Reading a minibinder interface, edit by edit

The target is a von Hippel-Lindau disease tumour suppressor beta domain-containing protein from Cyanophyceae.

Target sequence: MSLKNCFWTSAVILGTFATLMPVPVLAQKKHPAEEIGIRSVNGNLSTSITFVNNRQQIVKVQWLDYRGKRKFYKTLSPSEQYDQQTYLTHPWLITDTSNNSLYLFFPDAQPRTIEIQ

Starting binder, the first template: MSSKYSKEETRLLLDAIAEFIKAQARLEARLKAEESGFSPEKRKRIDEAAAELKRQKDKLLKLLSNGASLEEILEAFREVLEAYYALQEVRNQ

Backbone model:
Amino acid sequence: MSLKNCFWTSAVILGTFATLMPVPVLAQKKHPAEEIGIRSVNGNLSTSITFVNNRQQIVKVQWLDYRGKRKFYKTLSPSEQYDQQTYLTHPWLITDTSNNSLYLFFPDAQPRTIEIQ
Amino acid sequence: MSSKYSKEETRLLLDAIAEFIKAQARLEARLKAEESGFSPEKRKRIDEAAAELKRQKDKLLKLLSNGASLEEILEAFREVLEAYYALQEVRNQ
Repeated sequence: MSLKNCFWTSAVILGTFATLMPVPVLAQKKHPAEEIGIRSVNGNLSTSITFVNNRQQIVKVQWLDYRGKRKFYKTLSPSEQYDQQTYLTHPWLITDTSNNSLYLFFPDAQPRTIEIQ
Repeated sequence: MSSKYSKEETRLLLDAIAEFIKAQARLEARLKAEESGFSPEKRKRIDEAAAELKRQKDKLLKLLSNGASLEEILEAFREVLEAYYALQEVRNQ
């Protein structure tokens, strides 16, 4: 695209190269199971998860709702513990602060402790 | 295609399949205990949907044990999820 702004053309070229690396990372922020439609279903089997952040970094606890969309619930500092009431049929996603997926868990029929490594 | 997923993403997917299979087995055991209150017609529809889910789960587990490609495993897991959601829809009618 030839314009009076040749300097802007150079910036566009640099921007084009920059998109090659970030786009795959942005497209991969979701857990692979999210891509194929994993989601909560209505259930009456109440249970709980205790999340324990054993990482040295902050993590986010997120529910995958009935449409498979993330709902933020809690930020966990290192060593923090968090009790979450839930249902056996409800998947939970752990992300970093940039929303990159780290783990996906289901509850157990009995209360479950999950140590996030 | 395997090039769509890093080794880390492959591990995440396999872990999620294991989590789902375990949770679904426990859900099924719990819900079977509650089926005595359903009409014979509803129980038949549940049994048919459950049989389809079992067939899809068996296919997935066989692919996993045979070391199938990630693409084959992903497609089989999608089919398992579809059968699972269909079963839950029947139960909620």

All structures here are computed, and every effect on binding is an estimate that no experiment has checked.

What does Phe77Ile + Asn92Thr do to the binder? Both positions lie in its third helix, where Phe77 rests against the target's Ile36 and Asn92 only grazes the target's Asn42.

Prediction: The mutant comes out far behind, and the template stays. Ile77 hardly reaches Ile36, Thr92 remains marginal, and the binder's Leu12 loses a backbone hydrogen bond to the target's His31. Losing the broad aromatic ring is a plausible cause, though neither edit is tested alone.

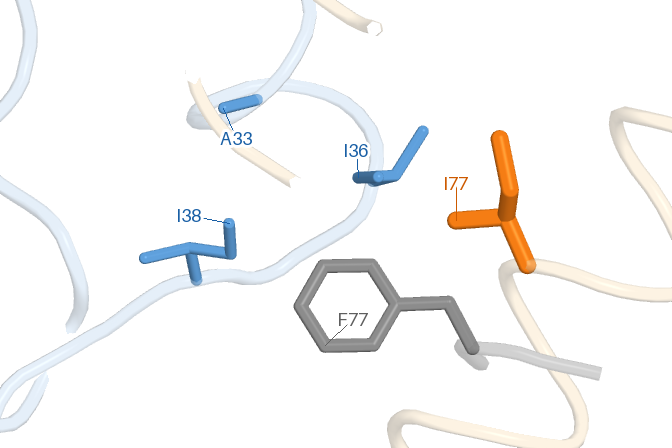
Phe77Ile near the target's Ala33, Ile36 and Ile38, with the old side chain gray, the new one orange and target residues blue. The close-ups each come from a single predicted structure, whose polar contacts are dashed; some don't hold up in repeat predictions, and the text doesn't count them.

How does Leu74Met fare? Leu74, also in the binder's third helix, touches the target's Ile36.

Prediction: This mutant comes out ahead and becomes the template. Met74 touches both Ile36 and Pro32, while the binder's Leu12 and Arg26 gain contacts with the target's Leu102 and Leu88, respectively. A flexible, unbranched side chain may settle more easily onto this nonpolar patch.

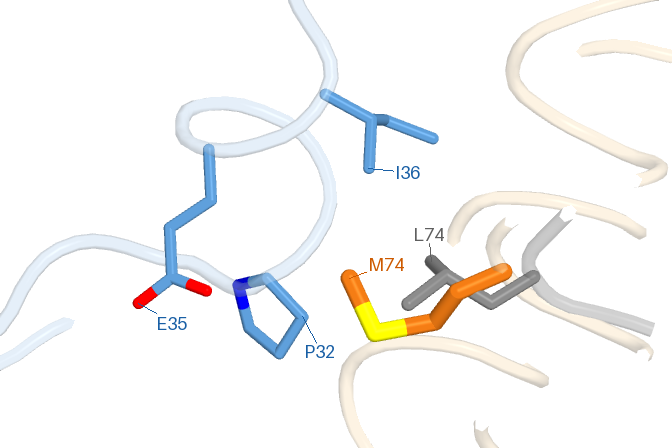
Leu74Met beside the target's Pro32, Glu35 and Ile36.

What happens with Met74Ala, which trims the side chain covering the target's Pro32 and Ile36 to a methyl group?

Prediction: The two designs come out about level, so Met74 is kept. Ala74 only brushes Ile36, and the binder's Leu81 loses touch with it, but its Leu13 now reaches Ile36 and its Glu9 meets Pro32. These shifts may compensate. Since alanine does about as well, methionine's extra reach cannot by itself explain its advantage over leucine.

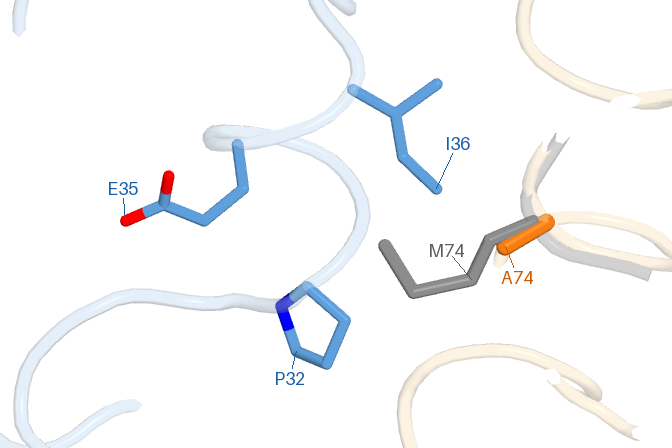
Met74Ala beside the target's Pro32, Glu35 and Ile36.

Where does Ala23Pro + Leu81Val lead? Ala23, in the binder's first helix, touches the target's Phe106, and Leu81, in the third, lies against the target's Ile36 and Ile38.

Prediction: The mutant falls far behind and is dropped. Val81 keeps both partners, and Ile38 gains other binder neighbors. However, Pro23 has no stable contact, the binder's Leu27 leaves the target's Leu88 and Thr89, and the Leu12 bond to the target's His31 disappears. Proline lacks the backbone hydrogen that a helix needs, so distortion is likely, although valine may share the blame.

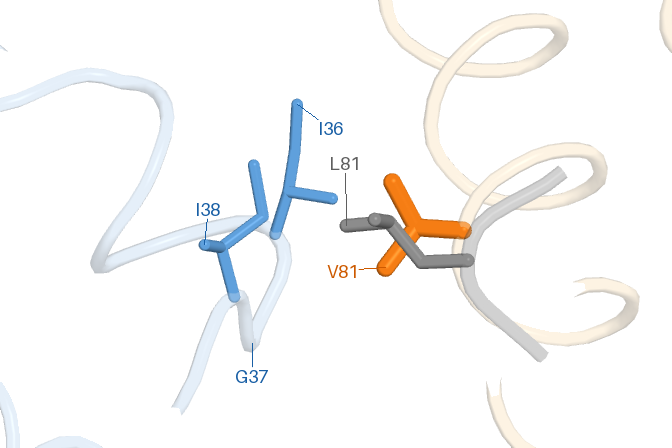
Leu81Val near the target's Ile36, Gly37 and Ile38.

What follows from Glu19Arg? Glu19, in the binder's first helix, lies against the target's Phe105, hydrogen bonds to the backbone of Phe106 and forms a salt bridge with Arg112.

Prediction: It comes out far behind, leaving the template in place. The model finds no reliable way to seat this binder, so its contacts cannot be read. Arginine would put a positive charge beside Arg112 and remove a hydrogen bond acceptor, which probably explains the loss.

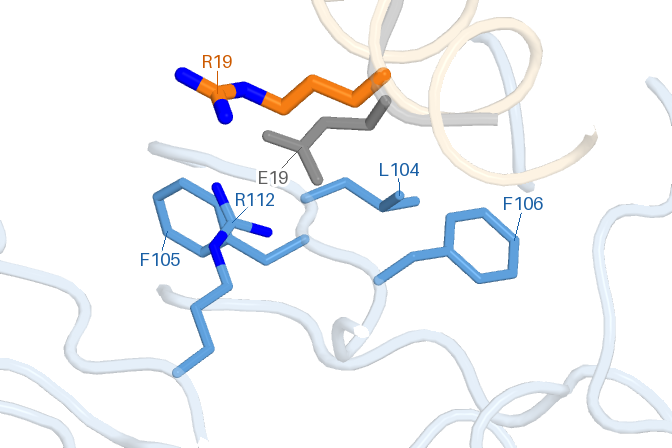
Glu19Arg, laid onto the template's pose, near the target's Leu104, Phe105, Phe106 and Arg112.

How about Ala23Met + Arg26Gln, in the same helix? Ala23 touches the target's Phe106, while Arg26 lies against the target's Leu88, Asp108 and Ala109 and forms a salt bridge with Asp108.

Prediction: The pair comes out ahead, and both edits enter the template. Met23 spans Leu88, Thr89 and Phe106. Gln26 hydrogen bonds to Asp108 and the backbone of Ala109. The binder's Lys22 picks up a salt bridge to Asp108, while its Leu31 loses the target's Leu45. Fuller nonpolar packing and the new hydrogen bonds could both help, and this mutant cannot separate them.

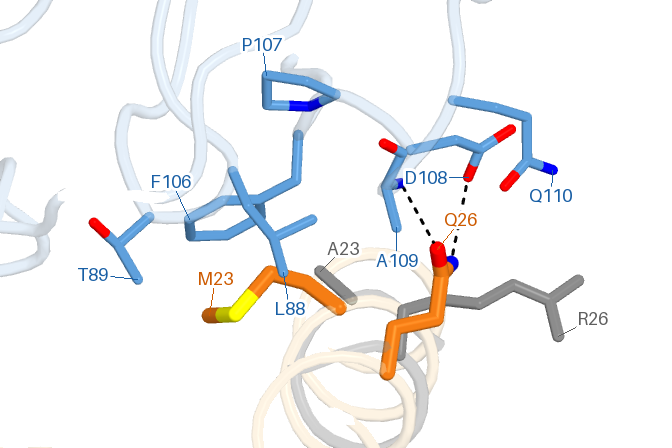
Ala23Met + Arg26Gln among the target's Leu88, Thr89, Phe106, Asp108 and Ala109.

What changes with Glu9Asp + Leu12Gln? Early in the binder's first helix, Glu9 forms a salt bridge with the target's Lys29, and Leu12 touches the target's His31, Pro32 and Leu102.

Prediction: The mutant runs about even with the template and is not adopted. Asp9 preserves the bridge. Gln12 keeps leucine's partners and adds hydrogen bonds to the target's Ser101 and, through its own backbone, to His31. The binder's Arg11 and Ala16 also reach the target's Tyr103 and Leu104, yet the richer contacts bring no clear gain.

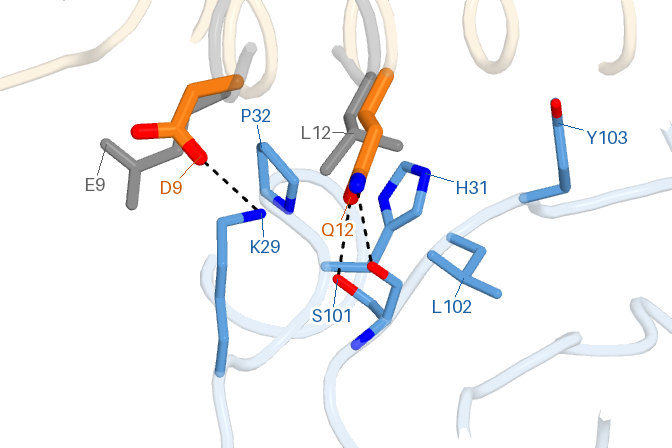
Glu9Asp + Leu12Gln near the target's Lys29, His31, Pro32, Ser101 and Leu102.

What does Leu12Gln do alone, replacing the leucine that lies against the target's His31, Pro32 and Leu102?

Prediction: It comes out neither ahead nor behind, and Leu12 stays. Gln12 again holds those contacts and bonds to His31 and to both the side chain and backbone of Ser101. The new bonds may only repay the cost of taking a polar group out of water.

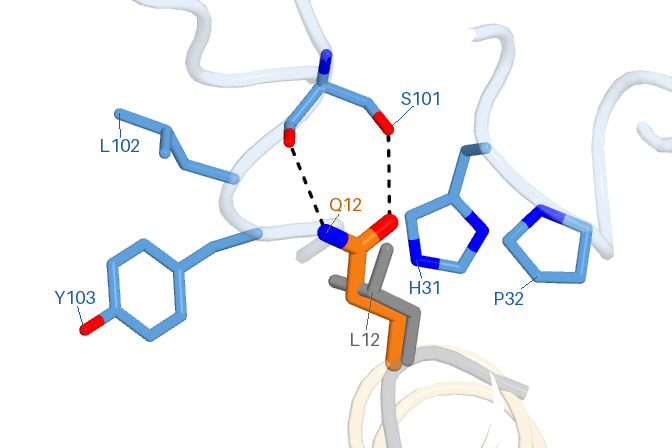
Leu12Gln beside the target's His31, Pro32, Ser101 and Leu102.

And Leu12Gln + Lys22Arg? Leu12 has the same partners as before, while the binder's Lys22, further along the first helix, pairs with the target's Asp108 and sits near the like charge of the target's Arg112.

Prediction: The result is roughly a tie, and the template stands. Gln12 repeats its hydrogen bonds, and the binder's Arg11 touches the target's Tyr103. Arg22 inherits both the attraction and the repulsion of lysine, so the balance probably changes little.

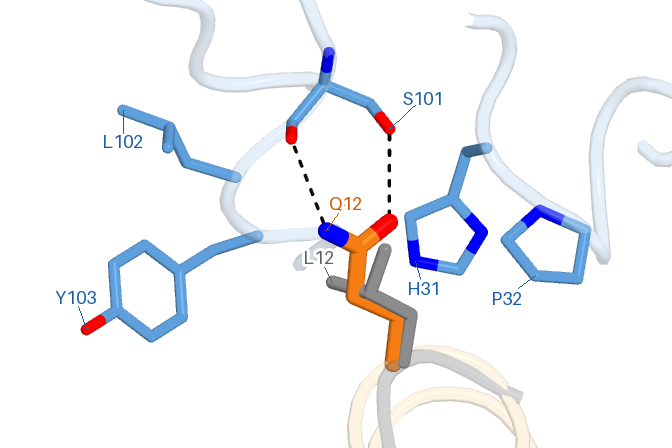
Leu12Gln near the target's His31, Pro32, Ser101, Leu102 and Tyr103.

What is the effect of Glu9Asp by itself, shortening the binder's acid that pairs with the target's Lys29?

Prediction: The mutant comes out level, so Glu9 remains. Asp9 keeps the salt bridge and also touches the target's Pro32. Lysine's flexibility may let it meet an acid of either length.

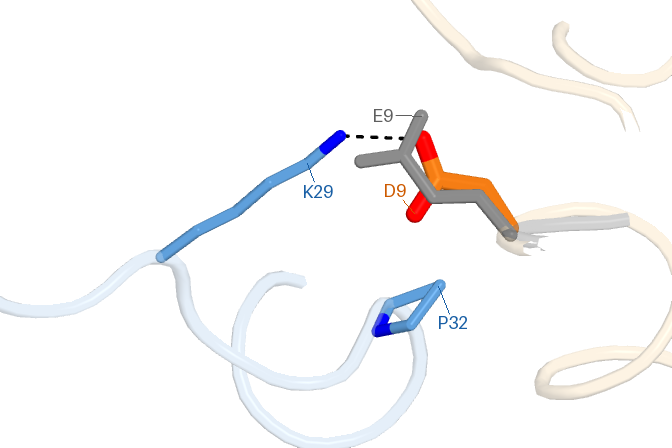
Glu9Asp beside the target's Lys29 and Pro32.

How does the binder respond to Glu9Asp + Glu19Asp? Glu9 pairs with the target's Lys29, and Glu19 engages the target's Phe105, Phe106 backbone and Arg112.

Prediction: Neither design pulls ahead, and the template is retained. Both salt bridges survive, as does the backbone hydrogen bond, with Asp19 leaning on Phe106 instead of Phe105. Nearby contacts shuffle, with the binder's Leu12 trading the target's Pro32 for Tyr103. Set beside Glu19Arg, this suggests that charge matters more than length at position 19.

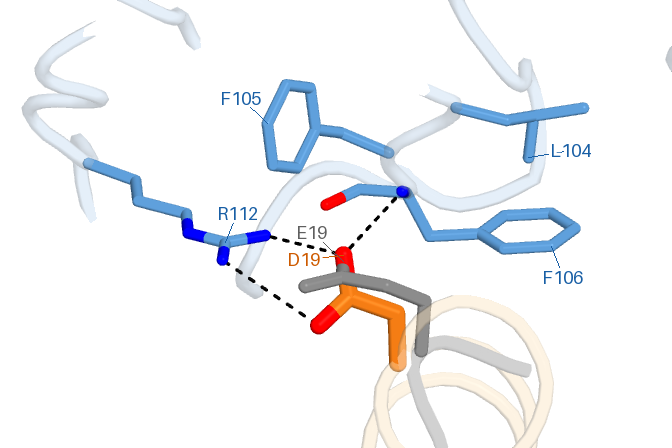
Glu19Asp near the target's Leu104, Phe105, Phe106 and Arg112.

What about Lys22Arg alone, at the binder position close to both Asp108 and Arg112 of the target?

Prediction: It finishes about even, and Lys22 is kept. Arg22 still bridges to Asp108 and still sits near Arg112, so the two basic side chains appear interchangeable.

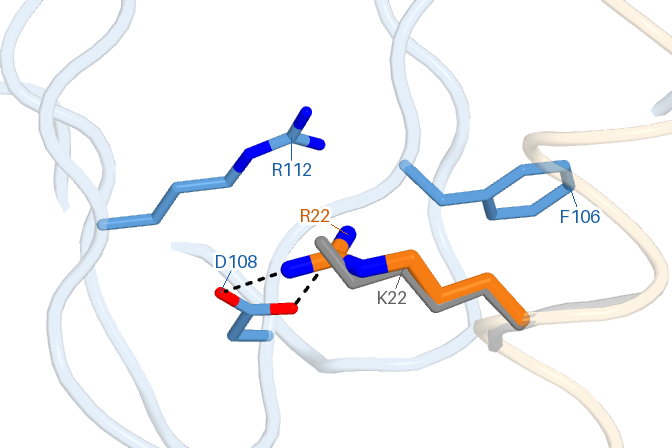
Lys22Arg beside the target's Phe106, Asp108 and Arg112.

How does Arg30Leu compare? Arg30, late in the binder's first helix, rests against the target's Leu45.

Prediction: The mutant comes out on a par with the template and is set aside. Leu30 touches the same residue. Arginine's hydrocarbon stem may already supply what this nonpolar contact needs.

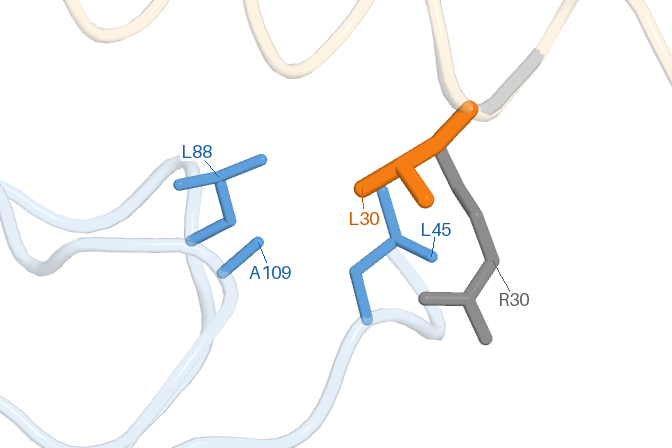
Arg30Leu near the target's Leu45, Leu88 and Ala109.

What comes of Leu70Met? Leu70, in the binder's third helix, makes no consistent contact with the target.

Prediction: There is no clear change, and Leu70 stays. Met70 reaches the target's Pro32, but the binder's Leu12, Leu13 and Met74 already touch that ring, so another neighbor may add little.

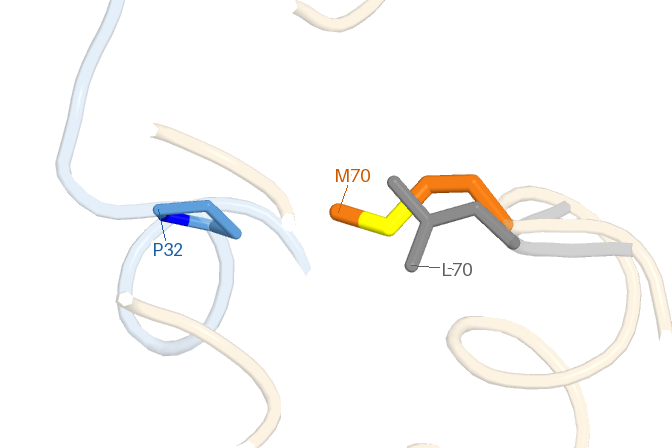
Leu70Met beside the target's Pro32.

Where does Lys22Glu + Tyr84Phe land? The binder's Lys22 pairs with the target's Asp108 near Arg112, and its Tyr84, in the third helix, lies against the target's Val41.

Prediction: It lands about level, leaving the template unchanged. Phe84 keeps the Val41 contact, which suggests that the hydroxyl is dispensable. Glu22 has no lasting partner, and losing the attraction to Asp108 may be offset by losing the repulsion from Arg112.

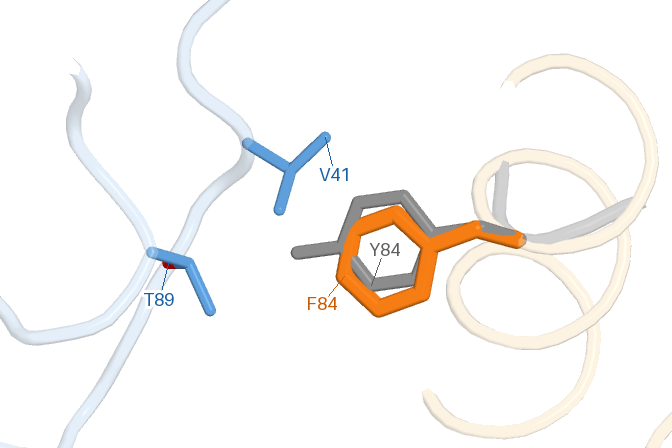
Tyr84Phe near the target's Val41 and Thr89.

What does Lys22Arg + Gln26Arg bring? Both binder positions face the target's Asp108, Lys22 through a salt bridge and Gln26 through a hydrogen bond, and Gln26 also bonds to the target's Ala109 backbone.

Prediction: The mutant comes out about even and is not carried forward. Arg22 keeps its charged neighbors and adds hydrogen bonds to the target's backbone at Phe106 and Pro107. Arg26 bridges to Asp108 and touches Leu88 and Ala109. That arginine can return without a clear cost hints that Met23 supplied much of the earlier gain, though Ala23Met is never tested alone.

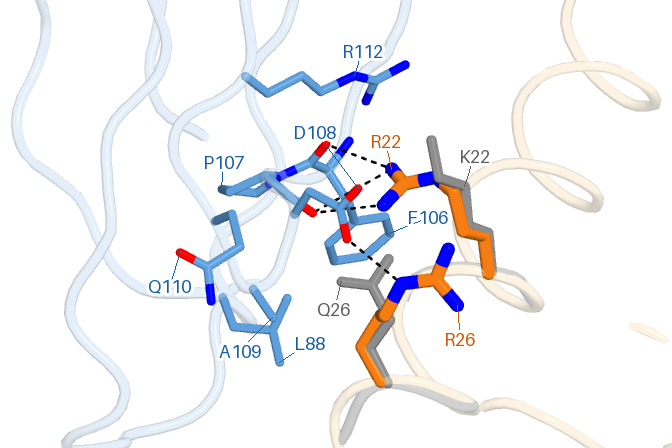
Lys22Arg + Gln26Arg among the target's Leu88, Phe106, Pro107, Asp108, Ala109 and Arg112.

What happens with Tyr85Arg? Tyr85, in the binder's third helix, lies against the target's Arg39 and Val41 and hydrogen bonds to the backbone of Gly37 and Arg39.

Prediction: The two come out about equal, and Tyr85 is retained. Arg85 still touches Arg39 and Val41, but gives up the hydrogen bonds and brings a like charge near Arg39. The contacts do not explain why this goes unpenalized.

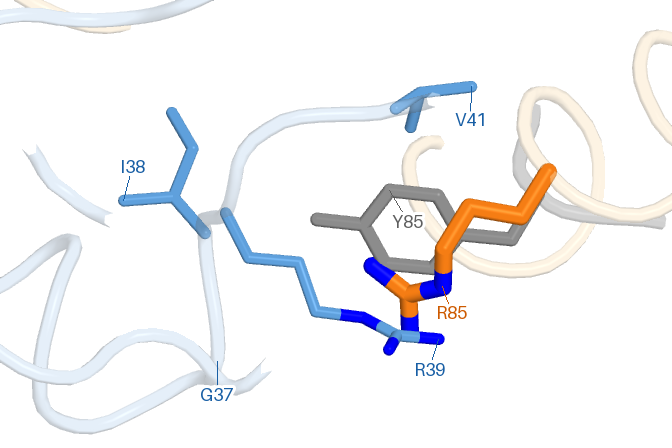
Tyr85Arg near the target's Gly37, Ile38, Arg39 and Val41.

The best design overall carries Ala23Met + Arg26Gln + Leu74Met. It comes out far ahead of the starting binder in the prediction, and its interface is modelled with confidence.

Final sequence: MSSKYSKEETRLLLDAIAEFIKMQAQLEARLKAEESGFSPEKRKRIDEAAAELKRQKDKLLKLLSNGASLEEIMEAFREVLEAYYALQEVRNQ

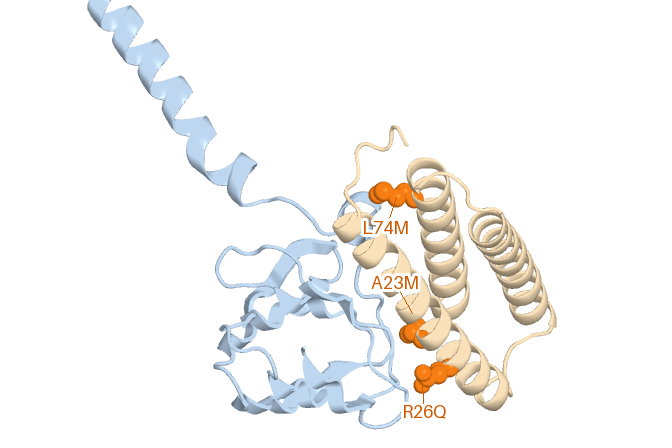
The final complex, with the target pale blue, the binder pale orange and the side chains that differ from the start as orange spheres.

What does this target want from a binder? Along the binder's first helix, the predictions favor an acid at position 19, either glutamate or aspartate, to meet the target's Arg112 and Phe106 backbone. They also favor methionine at 23, joining the binder's Phe20 and Leu27 over the target's Leu88, Thr89 and Phe106, with glutamine or arginine at 26 facing Asp108. Along the third helix, they favor nonpolar cover for the target's Pro32, Ile36 and Ile38, with methionine preferred to leucine at 74 and alanine about as good as methionine. Phe77 and Leu81 look worth keeping, though each is changed only as part of a pair.

Binder positions 9, 12, 22, 30, 70, 84 and 85 tolerate the replacements tried, and extra contacts there bring no clear predicted gain. The predictions argue against arginine at 19 and, less certainly, against proline at 23 or smaller, beta-branched side chains at 77 and 81.